An arginine on a strand of the target, a DUF3122 domain-containing protein from Cyanophyceae, meets two acidic side chains and a valine of the starting design, a 67-residue minibinder. The structures described here are computer models, and every effect on binding is predicted from them rather than measured.

Target sequence: MLNLVKKINKIGILVLVFFSLSLAQPKGAIAHLQEHHQQSGQLSLHSRQTLRDRAGYAWQVVLFPGESPSDPRWNLRLVGFPGAVEVAHPQPLTIRAAEGMDWSAADVFRDRPAATSVGQYDFTEVMQHLESVDFLIVQVPVSEDRTLSLKIPPFLIAEWQQLARSKSSPERSHSPHPSK

Starting binder sequence: MSKVRIYVDTVYDEDGDVDEIEVLVVDEDGNVTVYTYRDGELIPVRYAHEAYIDLDTFDGYIEATID

Modelled complex:
Amino acid sequence: MLNLVKKINKIGILVLVFFSLSLAQPKGAIAHLQEHHQQSGQLSLHSRQTLRDRAGYAWQVVLFPGESPSDPRWNLRLVGFPGAVEVAHPQPLTIRAAEGMDWSAADVFRDRPAATSVGQYDFTEVMQHLESVDFLIVQVPVSEDRTLSLKIPPFLIAEWQQLARSKSSPERSHSPHPSK
Amino acid sequence: MSKVRIYVDTVYDEDGDVDEIEVLVVDEDGNVTVYTYRDGELIPVRYAHEAYIDLDTFDGYIEATID
């Protein structure tokens, strides 16, 4: 244990210095735009960020498209830390924007008790209206009558808008050989 | 020698500002130690198995070898 901790401190410092320099950039884009090798195809077309909710819990917020390129669906997965939070199922996700705009996203994990800290929702309708949105408030169901408020800040909305544009315009990947 | 995978996670607050940086170290058995990186130090704060953490969606990781 002591040797492992000492070894990781040296490597961790080196890694974190590189990532800290990336995060110190005004754009922060390097950390979000780094290419990742997919495990089964289209994971390069995803957004993943960790956000703290109003109560102080951290959530991995993962937005990703349907399995095939022709599938118009979008999925939002919320991953809480195991043992710290529970997500109620079946419960839809309530999403709010400016006054008068709200959505109810269907619960994909209706009868899935194995991952009690994870929720996944059909985000397709929300994605269709993102251009009029500055930020979102997501109400995460943690019991039948209790939710946790998770704000999706403007920088992440912008990332999702870019992701949606990338799905519908593959030629905009800036290949050196533009489509003729 | 043993191999570990090292992931970095930035935690944002509700204003979209960086709240903390976390380092996740995964050993060969899939045990994850989560550290907070603060003031040049790594402080362990949580433990889990990788089966319950969605590591496949991270942008990438670094492999390292522990003597």
């Amino acid at each position: 244990m002591l040797n492992l901790v000492k070894k990781i401190n040296k490597i961790g410092i080196l890694v974190l210095v590189f990532f800290s320099l990336s995060l110190a950039q005004p754009k922060g884009a390097i950390a979000h735009l780094q290419e990742h090798h997919q495990q089964s195809g289209q994971l390069s077309l995803h957004s993943r960020q960790t956000l703290r909710d109003r109560a102080g819990y951290a959530w991995q917020v993962v937005l990703f498209p349907g399995e095939s390129p022709s599938d118009p669906r979008w999925n939002l997965r919320l991953v809480g830390f195991p043992g710290a939070v529970e997500v109620a199922h079946p419960q839809p996700l309530t999403i709010r924007a400016a006054e008068g705009m709200d959505w109810s996203a269907a619960d994909v994990f209706r009868d899935r008790p194995a991952a009690t800290s994870v929720g996944q929702y059909d985000f397709t309708e929300v994605m269709q209206h993102l251009e009029s949105v500055d930020f979102l408030i997501v109400q995460v169901p943690v019991s039948e009558d209790r939710t946790l408020s998770l704000k999706i800040p403007p920088f992440l909305i912008a990332e999702w808008q870019q992701l949606a544009r990338s799905k519908s315009s593959p030629e905009r990947s800036h290949s050196p050989h533009p489509s003729k | 020698m043993s191999k570990v995978r090292i992931y970095v996670d930035t935690v944002y607050d509700e204003d979209g500002d960086v709240d903390e940086i976390e380092v996740l170290v995964v050993d060969e058995d899939g045990n994850v130690t989560v550290y907070t990186y603060r003031d040049g130090e790594l402080i362990p704060v949580r433990y889990a198995h990788e089966a319950y953490i969605d590591l496949d969606t991270f942008d990438g990781y670094i492999e390292a070898t522990i003597d």

That arginine is Arg52. Initially, the binder's first strand pairs with the target backbone at Thr50 and Arg52, while binder Asp9 forms a salt bridge with target Arg48. Other binder residues rest against target Phe81 and Pro82 and a hydrophobic stretch near the target's N-terminus. Each round edits the template, meaning the best binder so far, and is judged against it.

In round 1, Gly16Phe is strongly disfavored by the calculation. The loop glycine only grazes target Pro153 and Phe155, and the phenylalanine finds no lasting partner. The binder shifts, gaining a salt bridge to target Lys151 but losing one each to Arg52 and Arg54. The loop may depend on glycine's small size or backbone freedom. The starting design remains the template.

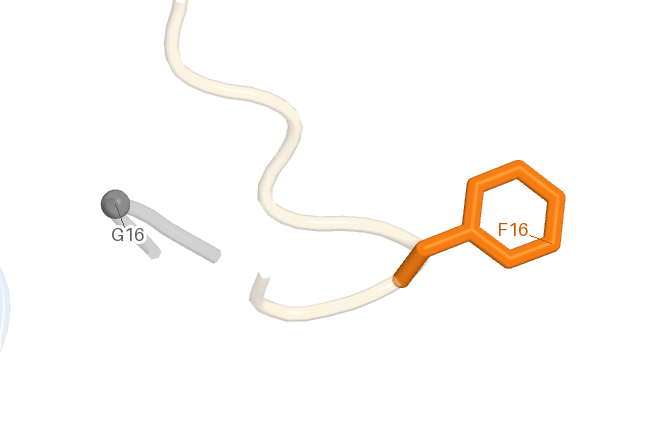
Gly16Phe, with the old binder overlaid on the new pose, in the close-up colors of gray for the old side chain, orange for the new and blue for target residues, none of which is near enough to appear here. In every panel, a dashed line is a polar contact in that particular model; the discussion ignores those that don't recur across predictions.

Round 2 tests Ile66Val, in the fifth strand, and predicted binding is essentially unchanged. Isoleucine lies against target Lys7, whereas the shorter valine just brushes Gln25 as the binder repositions. Hydrophobic contacts gained elsewhere may offset those lost. The edit is not kept.

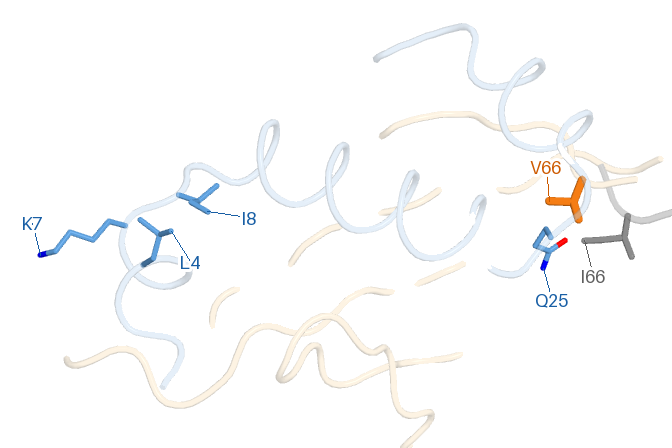
Ile66Val with target Leu4, Lys7, Ile8 and Gln25.

Thr57Ala/Gly60Ser, in round 3, is predicted to boost binding. In its loop, alanine preserves threonine's backbone hydrogen bond to target His46 and its packing against Arg48 and Val62, so the hydroxyl appears dispensable. In the fifth strand, where glycine had no stable contact, serine hydrogen-bonds to target Glu35 and sits against His37. A small polar side chain plausibly suits these polar neighbors. The pose also moves, bringing the binder's second strand against target Ile13 and Val17. Neither edit can be credited alone, and both enter the template.

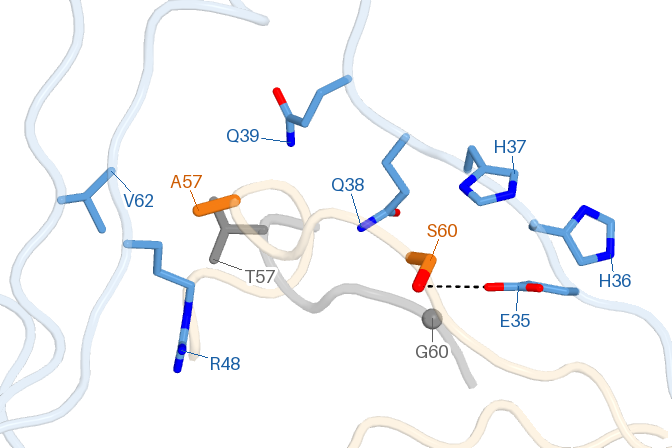
Thr57Ala/Gly60Ser with target Glu35, His37, Arg48 and Val62 among the surrounding residues.

The calculation is indifferent to Glu63Lys in round 4. Lysine keeps this fifth-strand position's backbone pairing with target Gln34, extends it to Glu35, and lies against Glu35 and His37, though without a salt bridge. Meanwhile, binder Leu55 and Phe58 lose their backbone hydrogen bonds to target Gln38, perhaps canceling any gain. Glu63 stays.

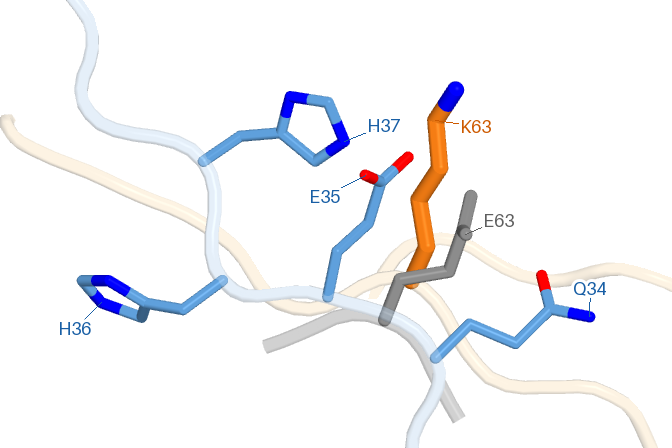
Glu63Lys beside target Gln34, Glu35, His36 and His37.

Round 5 introduces Val11His, which is predicted to diminish binding sharply. The first-strand valine nestles against both Thr50 and Arg52 of the target. Histidine still touches Thr50 but trades the packing on Arg52 for a hydrogen bond, and binder contacts with target Leu16 and Phe81 lapse. A compact, strand-favoring side chain seems to fit here better than a polar ring, and valine is retained.

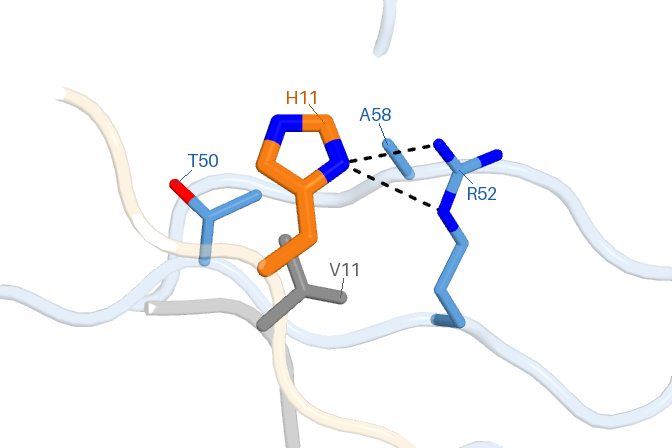
Val11His with target Thr50, Arg52 and Ala58.

Asp9Glu, the edit of round 6, is heavily disfavored by the calculation. Both acids form the salt bridge with target Arg48 and the hydrogen bond to Thr50, and glutamate adds packing on Thr50. However, binder Ala57 loses its hold on target His46 and Val62. The extra methylene may upset the spacing between the first strand and that loop, which also leans on Arg48. The edit is dropped.

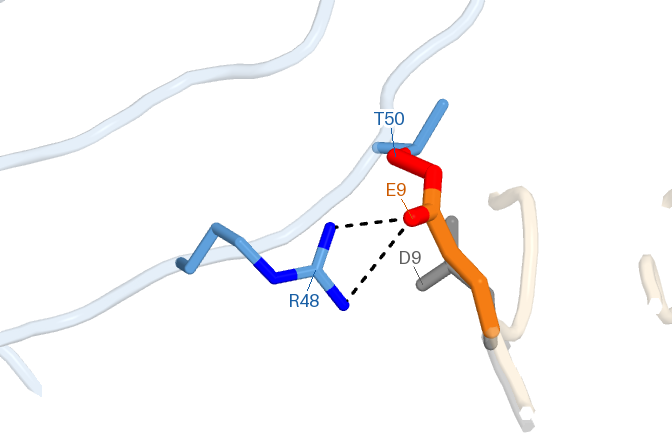
Asp9Glu with target Arg48 and Thr50.

In round 7, Ile21Val leaves predicted binding about where it was. Either side chain reaches target Ile13 from the second strand, so the additional carbon apparently matters little. The template keeps isoleucine.

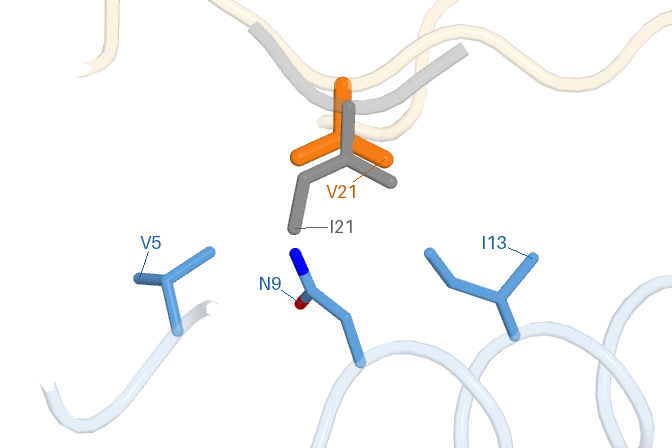
Ile21Val near target Val5, Asn9 and Ile13.

The calculation favors Asp54Gly in round 8. The edit removes a loop salt bridge with target Arg77, leaving a glycine that only skims Gln60. In exchange, neighboring binder Ile53 gains a backbone hydrogen bond to target Gln60 and packs against Pro82, and binder Val34 reaches target Phe81. Glycine probably lets the loop settle closer, which would be worth more than the charge pair. This design becomes the template.

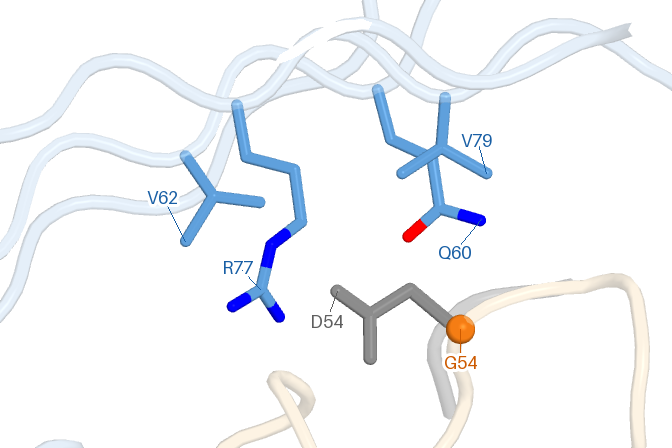
Asp54Gly with target Gln60, Val62, Arg77 and Val79.

Round 9 combines Thr10Asn/Arg46Asn and is predicted to diminish binding greatly. Position 10, in the first strand, hardly touches target Thr50 with either residue. In the fourth strand, the long arginine side chain lies on target Phe81, while asparagine has no persistent contact. Binder Val34, Tyr52 and Ile53 also lose contacts with target Phe81, Pro82 and Gln60, respectively. Loosening of this patch is a plausible cause, although asparagine's poor fit to strands could matter at either position. Both edits are discarded.

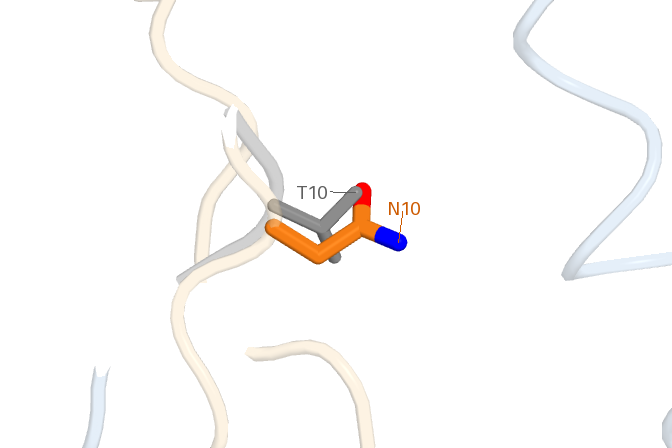
Thr10Asn, with no target residue near enough to be drawn.

Val11Tyr/Gly16Ile, in round 10, is strongly disfavored as well. Tyrosine packs against target Thr50 and Arg52 and adds a hydrogen bond to the arginine, while isoleucine has no regular contact. Binder Tyr12 loses its backbone pairing with target Arg52, and binder Glu14 switches its salt bridge from target Arg54 to Lys151. The blame cannot be divided, but the result agrees with the earlier costs of enlarging each position. The template stands.

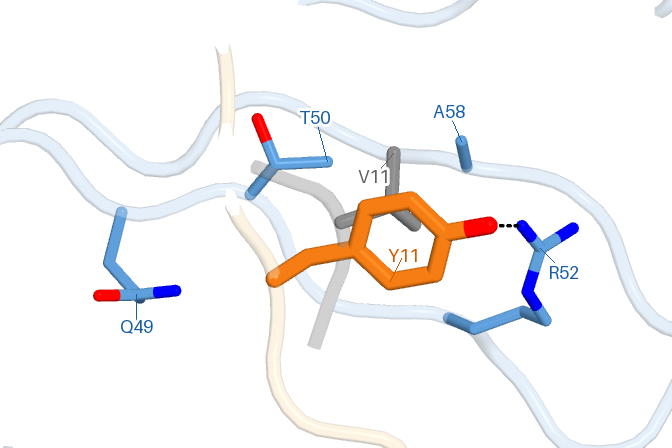
Val11Tyr with target Gln49, Thr50, Arg52 and Ala58.

For Arg46Phe/Phe58Met in round 11, the prediction is greatly diminished binding. The new phenylalanine extends arginine's contact with target Phe81 to Gln60, Val79, Gly80 and Pro82. Methionine keeps the loop's backbone hydrogen bond to target Gln38 and its packing on Arg48. Yet binder Ala48 and Ile53 lose target Phe81 and Pro82, respectively. The ring at 46 may displace its neighbors, or the ring at 58 may be missed. Neither edit is adopted.

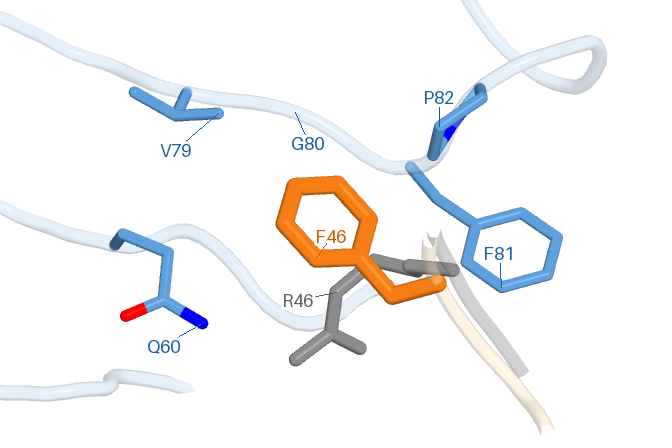
Arg46Phe, with the old binder overlaid on the new pose, beside target Gln60 and Val79 through Pro82.

Round 12 tries Glu14Tyr/Tyr61Lys, which the calculation disfavors. At loop position 14, tyrosine gives up the salt bridge with target Arg54 for packing on Asp53, Arg54, Leu150 and Lys151 and a hydrogen bond to Ser149. At 61, in the fifth strand, tyrosine had paired with the target backbone at His36 and rested on His36 and Gln38, whereas lysine merely grazes Leu33. The pose shifts, and the preceding loop loses its backbone bonds to target Gln38. Fraying along this edge may outweigh the new packing, so far as the paired edits allow a guess. They are set aside.

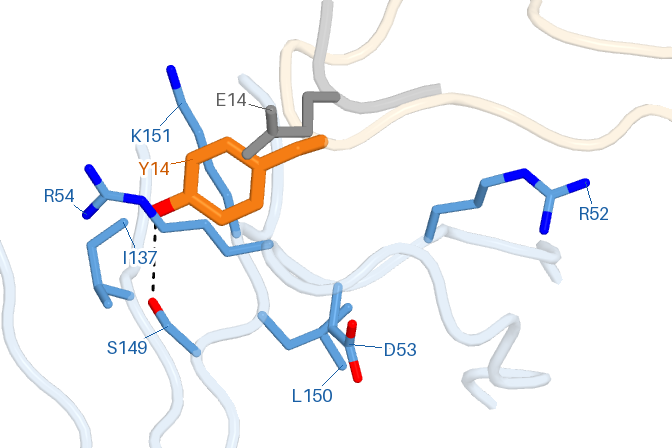
Glu14Tyr with target Arg52, Asp53, Arg54, Ser149, Leu150 and Lys151.

Thr10Ile makes no appreciable difference to predicted binding in round 13. Both residues are branched and well suited to a strand, and both have only marginal contact with target Thr50. Threonine remains.

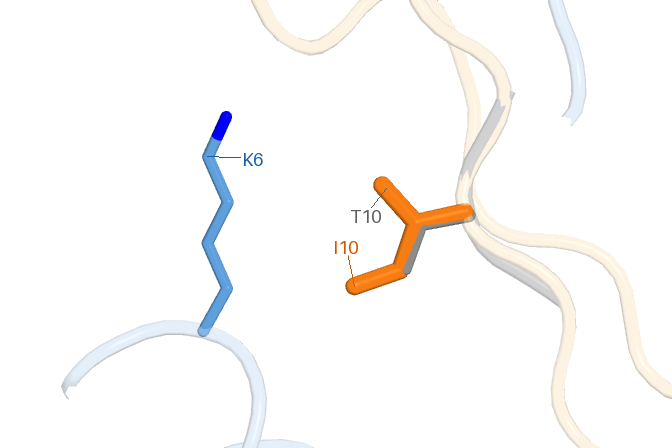
Thr10Ile with target Lys6.

In round 14, Asp13Glu/Ala57Phe is predicted to diminish binding. Loop residue 13 loses its faint contact with target Arg52. Phenylalanine keeps alanine's contacts and adds packing on target His46 and Phe64, but the binder moves, and its Leu55, Phe58 and Asp59 lose their backbone bonds to target Gln38. The ring may prop the loop away from the target, though the glutamate could also contribute. The template is unchanged.

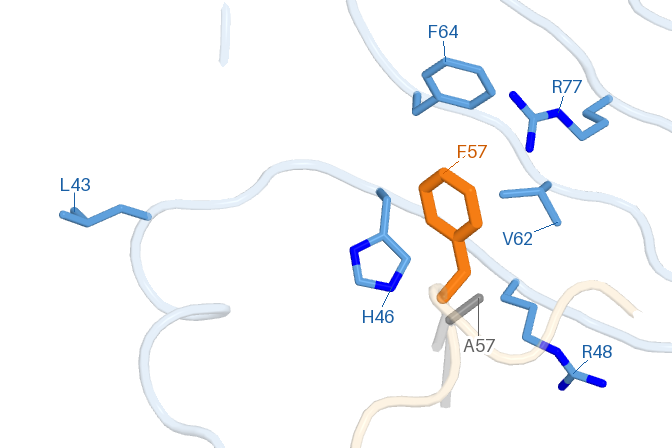
Ala57Phe among target Leu43, His46, Arg48, Val62, Phe64 and Arg77.

Gly16Met/Asp59His, in round 15, is disfavored by a wide margin. Histidine maintains aspartate's backbone pairing with target Gln38. Methionine, like the other replacements for Gly16, finds no steady partner, and binder Asp19 again loses its salt bridge with target Arg52. The resemblance to round 1 points toward position 16 without clearing position 59. Neither edit is carried forward.

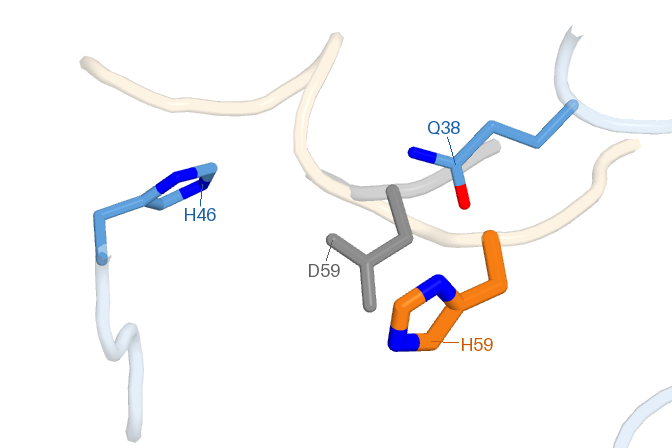
Asp59His with target Gln38 and His46.

Round 16 brings Pro44Glu/Ile53Leu, and the calculation favors it. Position 44, in the fourth strand, has no sustained target contact before or after. Leucine reproduces isoleucine's backbone hydrogen bond to target Gln60 and its packing on Phe81 and Pro82. Elsewhere, binder Glu14 gains packing on target Lys151, and binder Ile21 and Val23 on target Leu16. The edited residues' own contacts do not explain the gain, although replacing proline could make the strand more regular. Both edits are kept.

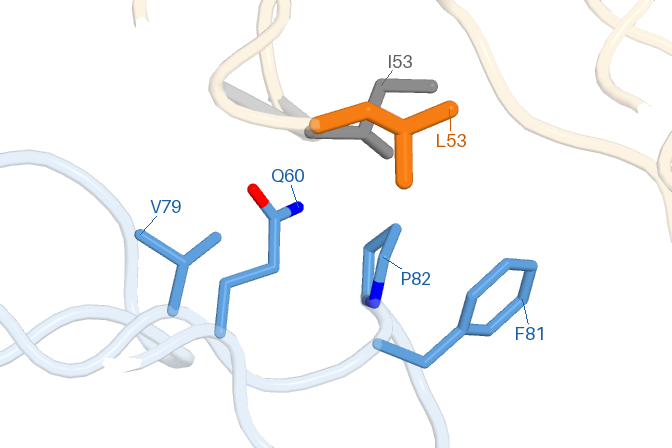
Ile53Leu with target Gln60, Val79, Phe81 and Pro82.

The best design overall is this template, carrying Pro44Glu/Ile53Leu/Asp54Gly/Thr57Ala/Gly60Ser. It is predicted to bind far better than the starting design, and its interface is modeled with confidence.

Final binder sequence: MSKVRIYVDTVYDEDGDVDEIEVLVVDEDGNVTVYTYRDGELIEVRYAHEAYLGLDAFDSYIEATID

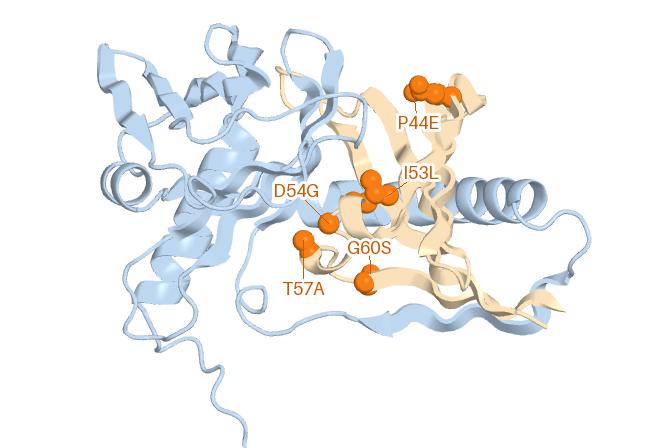
The final complex, with the target in pale blue, the binder in pale orange and side chains that differ from the start as orange spheres.

Against this target, the predictions favor a binder that pairs its backbone along two edges: Tyr12 with target Thr50 and Arg52, and residues 59 to 67 with the target stretch from Gln38 back to Ala29. At the first edge they favor a short acid at binder position 9 for target Arg48, a compact valine at 11, and glycine at 16, with acids at 14, 19 and 20 facing target Arg54 and Arg52. Around the second, the favored design has small residues at 54, 57 and 60 and keeps aromatic rings at 58 and 61, although only Gly54 is tested alone.

Nonpolar surfaces complete the modeled interface. Binder Ile6, Ile21, Val23, Tyr35 and Tyr37 cover the target's helical residues from Leu16 to Ala24, while binder Val34, Arg46, Ala48, Tyr52 and Leu53 gather on target Phe81 and Pro82. Positions 10, 21 and 66 tolerate the branched replacements tried, and 63 tolerates a charge reversal. The predictions argue against lengthening Asp9, placing a ring at 11 or adding bulk at 16, and, less directly, against replacing Arg46. They also caution against larger side chains whose new contacts come at the expense of neighboring packing or backbone hydrogen bonds.